# Nanobody substitutions against an ASCH domain-containing protein from Actinomycetes

Target sequence: MTFDSQKPPQSAVRVMHLRRPYLDLVASGAKTVEVRVTYPNRRDLAPGQLIRFQAEGAHVLTRVTRVSRYASFEEMLDHEDVAAISGVPESREELLTAIRSIYDETKESLGVITLEVHVVTSES

Starting nanobody, numbered sequentially along the chain: QVQLQESGGGLVQAGGSLRLSCAASGRTSGIKLVGWFRQAPGKEREFVAAVIVKSDTSYNADSVKGRFTISRDNAKNTVSLQMNSLKPEDTAVYYCAADPNVFSDDDPWQYWGQGTQVTVSS

Folding the sequences together gives this model.
Amino acid sequence: MTFDSQKPPQSAVRVMHLRRPYLDLVASGAKTVEVRVTYPNRRDLAPGQLIRFQAEGAHVLTRVTRVSRYASFEEMLDHEDVAAISGVPESREELLTAIRSIYDETKESLGVITLEVHVVTSES
Amino acid sequence: QVQLQESGGGLVQAGGSLRLSCAASGRTSGIKLVGWFRQAPGKEREFVAAVIVKSDTSYNADSVKGRFTISRDNAKNTVSLQMNSLKPEDTAVYYCAADPNVFSDDDPWQYWGQGTQVTVSS
Repeated sequence: MTFDSQKPPQSAVRVMHLRRPYLDLVASGAKTVEVRVTYPNRRDLAPGQLIRFQAEGAHVLTRVTRVSRYASFEEMLDHEDVAAISGVPESREELLTAIRSIYDETKESLGVITLEVHVVTSES
Repeated sequence: QVQLQESGGGLVQAGGSLRLSCAASGRTSGIKLVGWFRQAPGKEREFVAAVIVKSDTSYNADSVKGRFTISRDNAKNTVSLQMNSLKPEDTAVYYCAADPNVFSDDDPWQYWGQGTQVTVSS
């Protein structure tokens, strides 16, 4: 029996894009938590997933160590460390304001997913 | 909702210096990143430098490290790119860009200036 290919096997490496400064913060370990809206193709993210973050002219390979899901950005910020998300000194209110300037209630209603990631260094 | 205007481009001899400026206006309160990209004829646009607004921390592409310095004047709502030790390969249209987005599914950055030409003659 052949199953529908609409939900293909999860690839060994997923690509996600970051702005270059945030990619550099991931690479240094200053940013350890990435926040995304839970679009359908993100519902199967799980610990152990390899993610290659890419930016203009750079990339960093990571492994997901934790996945958490929230109903809203406010709920997410009640449970996540702002410094781990932003990689720089920033208040909860400043981060929430910035996020909501980008995403309306419709996007937020899809849900919020956080990925705690660890840089995977090449053998050395 | 954010408008960016570059200035300071022009013609300069190799080894010389130029300073680009970018003035931002409009609803700038949500902007988290401001920076510079460039595009040479026949090439893809490339990242040059950026600053995270809150921390004033700068990031440079490897190709310009040590030669270009990005800085921000919060009081004037401007960002500048000091370009020293210019080489012919730095010839490009330089674009100011700004972005509120901490999630990177949108490519390119959200706001762009119209660009300013920098030409470095040998």

All structures and outcomes here are computed, and none rests on a binding measurement.

## Step 1

Q: What does p.Phe103Val in CDR3 do?

A: It is predicted to impair binding relative to the starting design, our first reference. The binder's Phe103 rests against target Val35, Phe73, Ile99 and Tyr103, whereas the variant cannot be placed reliably. Valine is probably too short to reach this hydrophobic patch.

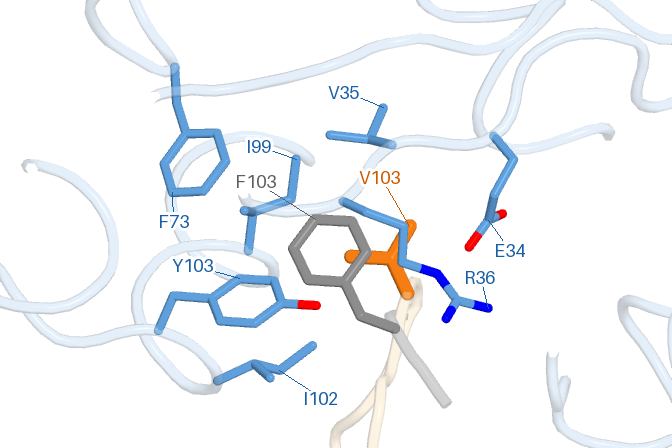
p.Phe103Val near target Val35, Phe73, Ile99 and Tyr103, with the old side chain gray, the new one orange and target residues blue. Throughout, dashed lines are the polar contacts of just the one model drawn; some don't hold up in repeat predictions, and the text doesn't count them.

## Step 2

Q: How does p.Leu33Phe/p.Ser104Glu fare?

A: The pair is predicted to be deleterious. In the reference, CDR1's Leu33 lies against target Arg19, Pro21 and Tyr22, and CDR3's Ser104 against target Leu18. The variant has no dependable pose. Both replacements add bulk, but neither can be blamed individually.

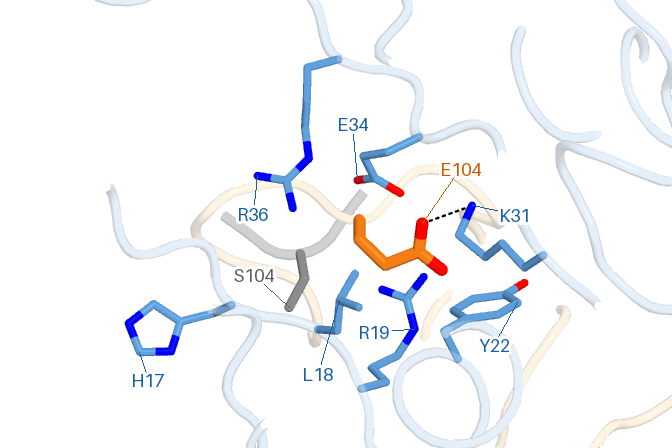
p.Ser104Glu near target Leu18, Arg19 and Arg36.

## Step 3

Q: What follows from p.Asp105Leu in CDR3?

A: This substitution is predicted to impair binding. The binder's Asp105 forms salt bridges with target Arg36 and Arg42, which leucine cannot do. The variant's placement is uncertain, so their loss is at most a possible contributor.

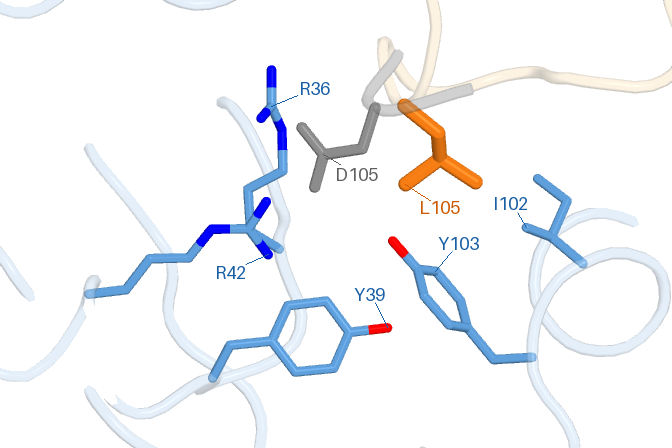
p.Asp105Leu near target Arg36 and Arg42.

## Step 4

Q: What is the effect of p.Ser104Asp?

A: The change is predicted to be deleterious, and the starting design remains the reference. Serine's contact with target Leu18 gives way to an unreliable pose. Despite nearby target arginines, a larger, charged group may fit poorly here.

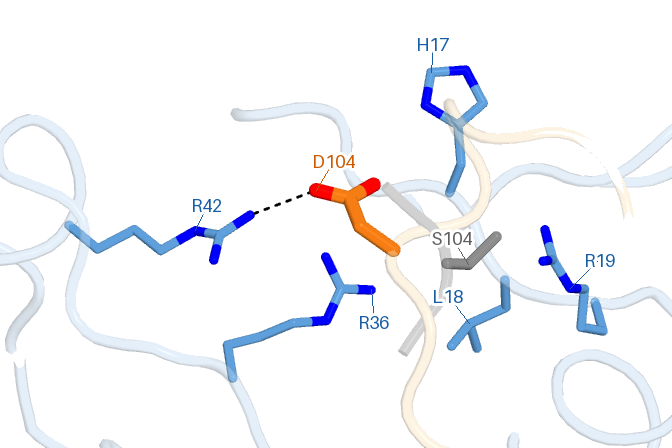
p.Ser104Asp near target Leu18, Arg19, Arg36 and Arg42.

## Step 5

Q: How does p.Val102Trp in CDR3 compare?

A: It is predicted to improve binding and joins the reference. Valine only grazes target Tyr22, Glu34, Ile99 and Ile102. Tryptophan packs against target Tyr22, Leu95, Ile99 and Ile102, hydrogen-bonds to Glu34, and makes a backbone-to-backbone hydrogen bond with Arg19. Its large ring, which carries a hydrogen-bond donor, seems to fill space that valine leaves empty. The binder's Phe103 meanwhile trades target Val35 and Ile99 for Leu18 and Ile102.

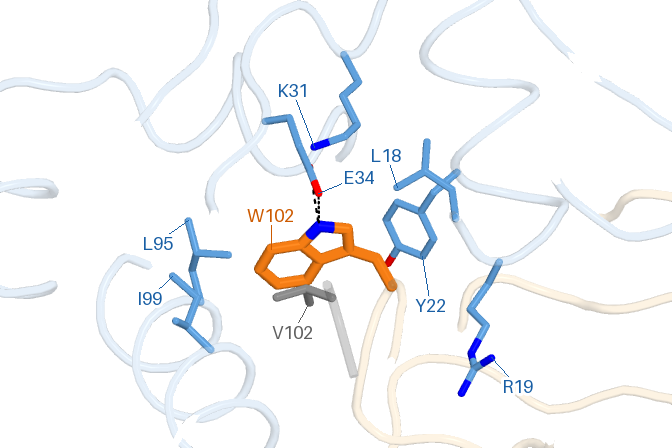
p.Val102Trp among target Arg19, Tyr22, Glu34, Leu95 and Ile99.

## Step 6

Q: What happens with p.Ser29Leu in CDR1?

A: Leucine is predicted to improve binding greatly and is carried forward. Serine has no lasting target contact, while leucine lies against Glu93, Glu94 and Thr97 on a target helix. Although these residues are polar, their side-chain carbons can support hydrophobic packing, which probably adds an anchor. The binder's Pro100 also gains contact with target Ala98.

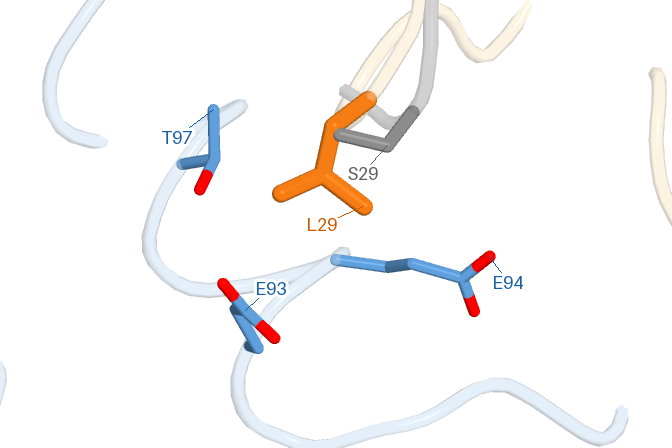
p.Ser29Leu beside target Glu93, Glu94 and Thr97, with the old binder laid onto the new pose.

## Step 7

Q: What does p.Asp105Leu do in the updated reference?

A: It is predicted to be strongly deleterious, and the variant has no trustworthy pose. The binder's Asp105 now lacks any steady target contact, so broken salt bridges cannot explain both results at this position. Aspartate might instead support the loop's shape or suit its solvent exposure.

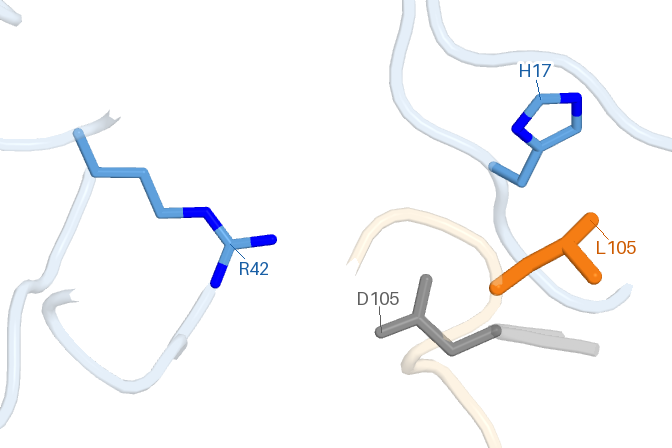
p.Asp105Leu near target His17 and Arg42.

## Step 8

Q: How does p.Ser104Thr fare?

A: Threonine is predicted to impair binding severely. It keeps the contact that serine now makes with target Arg19 and adds a hydrogen bond to it. However, the binder's Leu29 loses its helix contacts, suggesting that a local gain can come with a costly shift elsewhere.

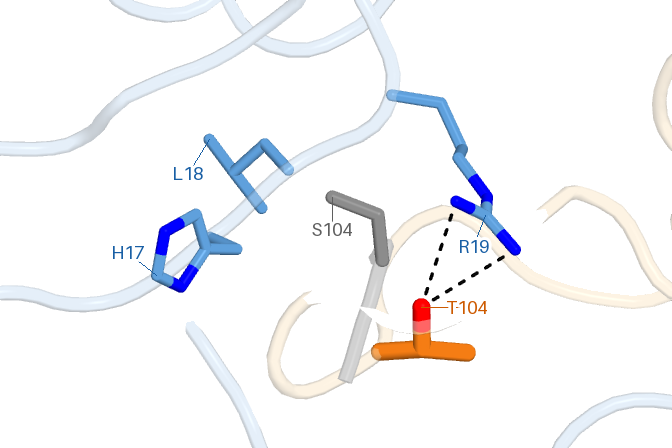
p.Ser104Thr beside target His17, Leu18 and Arg19.

## Step 9

Q: What results from p.Ile52Val in CDR2?

A: The substitution is predicted to be highly deleterious. Isoleucine packs against target Pro21, Tyr22 and Leu25, while valine, one carbon smaller, merely brushes the first two. The binder's Leu29 also loses target Glu93 and Glu94. This hydrophobic patch appears to need isoleucine's reach.

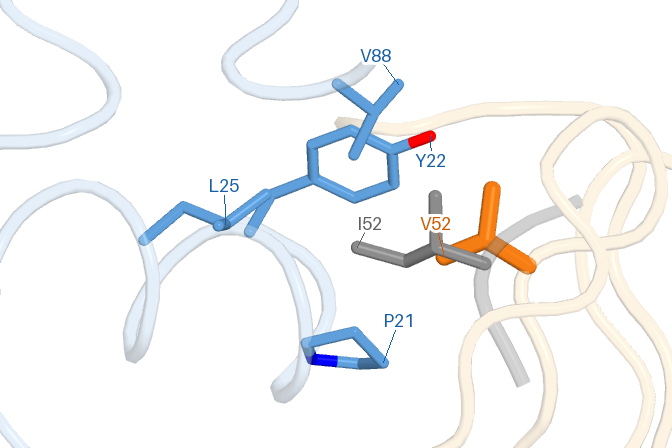
p.Ile52Val near target Pro21, Tyr22, Leu25 and Val88.

## Step 10

Q: What is the outcome of p.Ser104Ile?

A: It is predicted to impair binding markedly. Serine's packing against target Arg19 becomes a backbone hydrogen bond, which does little to explain the decline. Every replacement tried here is larger than serine, so limited room is a plausible common cause.

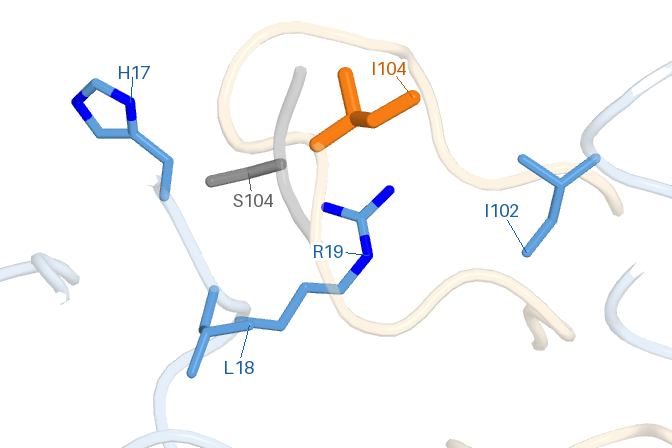
p.Ser104Ile near target His17, Leu18, Arg19 and Ile102.

## Step 11

Q: How does p.Lys32Val in CDR1 affect the design?

A: Valine is predicted to be strongly deleterious. Lysine lies along target Tyr22 and Ala98 and forms a salt bridge with Glu90, whereas the variant cannot be positioned with confidence. A short, uncharged side chain probably cannot serve both purposes.

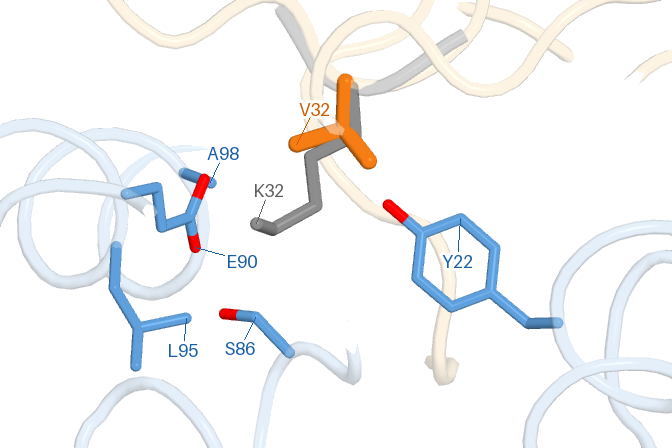
p.Lys32Val near target Tyr22, Glu90 and Ala98, with the variant laid onto the earlier design's pose.

## Step 12

Q: What does p.Gly30Ser in CDR1 bring?

A: It is predicted to impair binding substantially. Glycine lightly touches target Glu94, Thr97 and Ala98. Serine keeps no stable contact, and the neighboring binder residue Leu29 comes off the helix. Glycine's small size or backbone freedom may let the loop lie close.

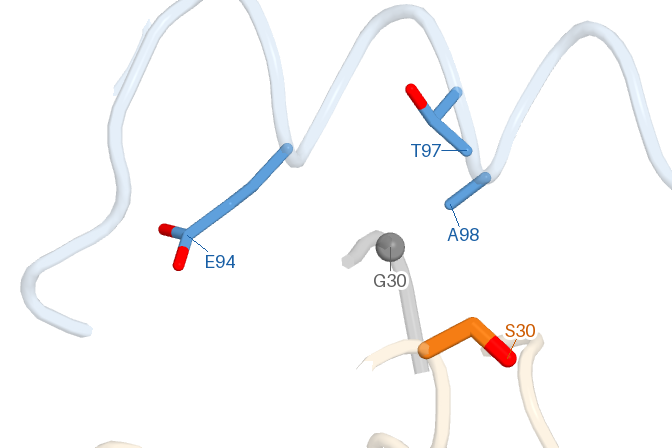
p.Gly30Ser near target Glu94, Thr97 and Ala98.

## Step 13

Q: How does p.Asn101Glu in CDR3 compare?

A: This change is predicted to be severely deleterious. Asparagine packs against target Ile102 and has a backbone hydrogen bond with Arg19, while the variant yields no reliable pose. A longer, charged side chain may disturb this closely fitted stretch of loop.

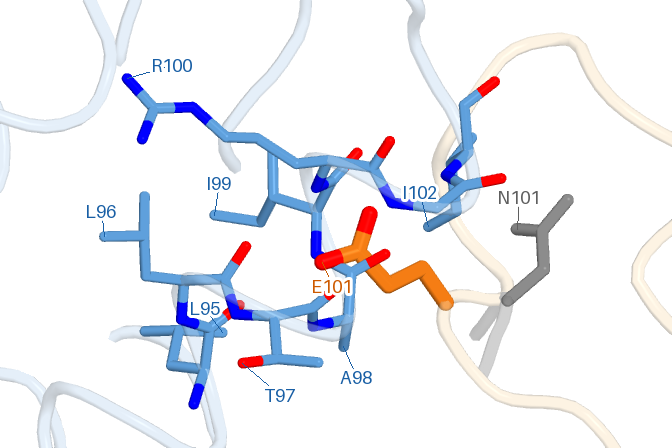
p.Asn101Glu near target Ala98, Ser101 and Ile102, with the variant laid onto the earlier design's pose.

## Step 14

Q: What happens with p.Thr57Asn/p.Pro100Arg?

A: Together they are predicted to be beneficial, and both enter the reference. In CDR2, threonine's packing against target Leu25 becomes asparagine's faint contact with Pro21 and Leu25. In CDR3, arginine keeps proline's contacts with target Ala98 and Ser101 and also reaches Thr97. The binder gains a hydrogen bond from Gln110 to target Ser101 and a backbone one between Ser104 and target Arg19. Broader coverage of the helix may help, but neither substitution is tested alone.

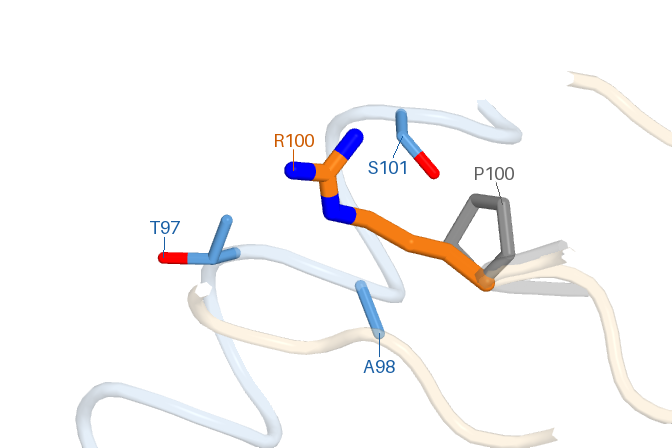
p.Pro100Arg beside target Thr97, Ala98 and Ser101.

## Step 15

Q: What is the effect of p.Leu29Tyr/p.Ser58Gly?

A: The combination is predicted to impair binding sharply. Tyrosine holds none of leucine's contacts with target Glu93, Glu94 and Thr97, and glycine loses the light touch of CDR2's Ser58 on target Asp24. The binder's Lys32, Ile52 and Lys54 also shed contacts. Losing the leucine anchor is a plausible cause, though the two effects cannot be separated.

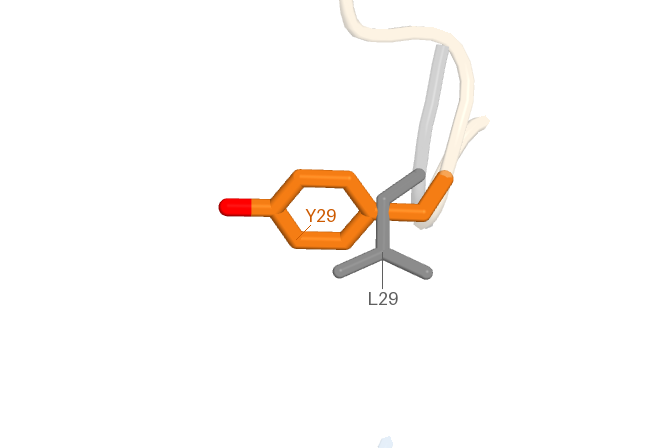
p.Leu29Tyr, with the old binder laid onto the new pose and no target residue close enough to draw.

## Step 16

Q: How does p.Ser58Val fare?

A: It is predicted to be strongly deleterious, so the reference stands. Serine only skims target Asp24, and valine makes no persistent contact. So small a contact change does not explain the size of the effect.

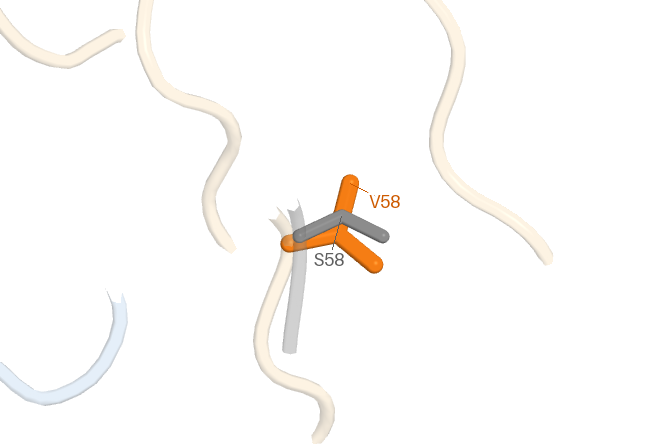
p.Ser58Val, with no target residue close enough to draw.

## The resulting design

The best design is the reference from step 14, carrying p.Ser29Leu/p.Thr57Asn/p.Pro100Arg/p.Val102Trp. These substitutions are predicted to improve binding greatly over the start, and the interface is modelled with confidence.

Final sequence: QVQLQESGGGLVQAGGSLRLSCAASGRTLGIKLVGWFRQAPGKEREFVAAVIVKSDNSYNADSVKGRFTISRDNAKNTVSLQMNSLKPEDTAVYYCAADRNWFSDDDPWQYWGQGTQVTVSS

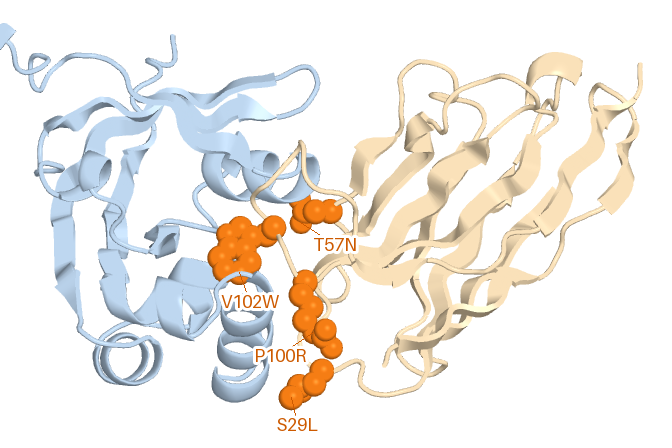
The whole final complex, with the target pale blue, the binder pale orange and side chains that differ from the start as orange spheres.

## What this target wants from a binder

The predictions favor large aromatic side chains in CDR3: Trp102 against target Tyr22, Leu95, Ile99 and Ile102, with a hydrogen bond to Glu34, and Phe103 against target Leu18, Arg36, Ile102 and Tyr103. Target Arg19 is a hub, forming a salt bridge with binder Asp99 and backbone hydrogen bonds with binder residues 101, 102, 104 and 107.

Around this core, the models favor aliphatic packing, with Leu29 on the target helix at Glu93, Glu94 and Thr97, and Leu33 and Ile52 on target Pro21 and Tyr22. The binder's Lys32 and Lys54 supply positive charges for target Glu90 and Glu94, respectively. Arg100 and Asn57 are supported only as a pair.

The predictions argue against shortening binder Lys32, Ile52 or Phe103, enlarging Gly30 or Ser104, making Asn101 acidic, or putting hydrophobic side chains in place of Ser58 or Asp105. Above all, they favor additions that leave the existing anchors seated.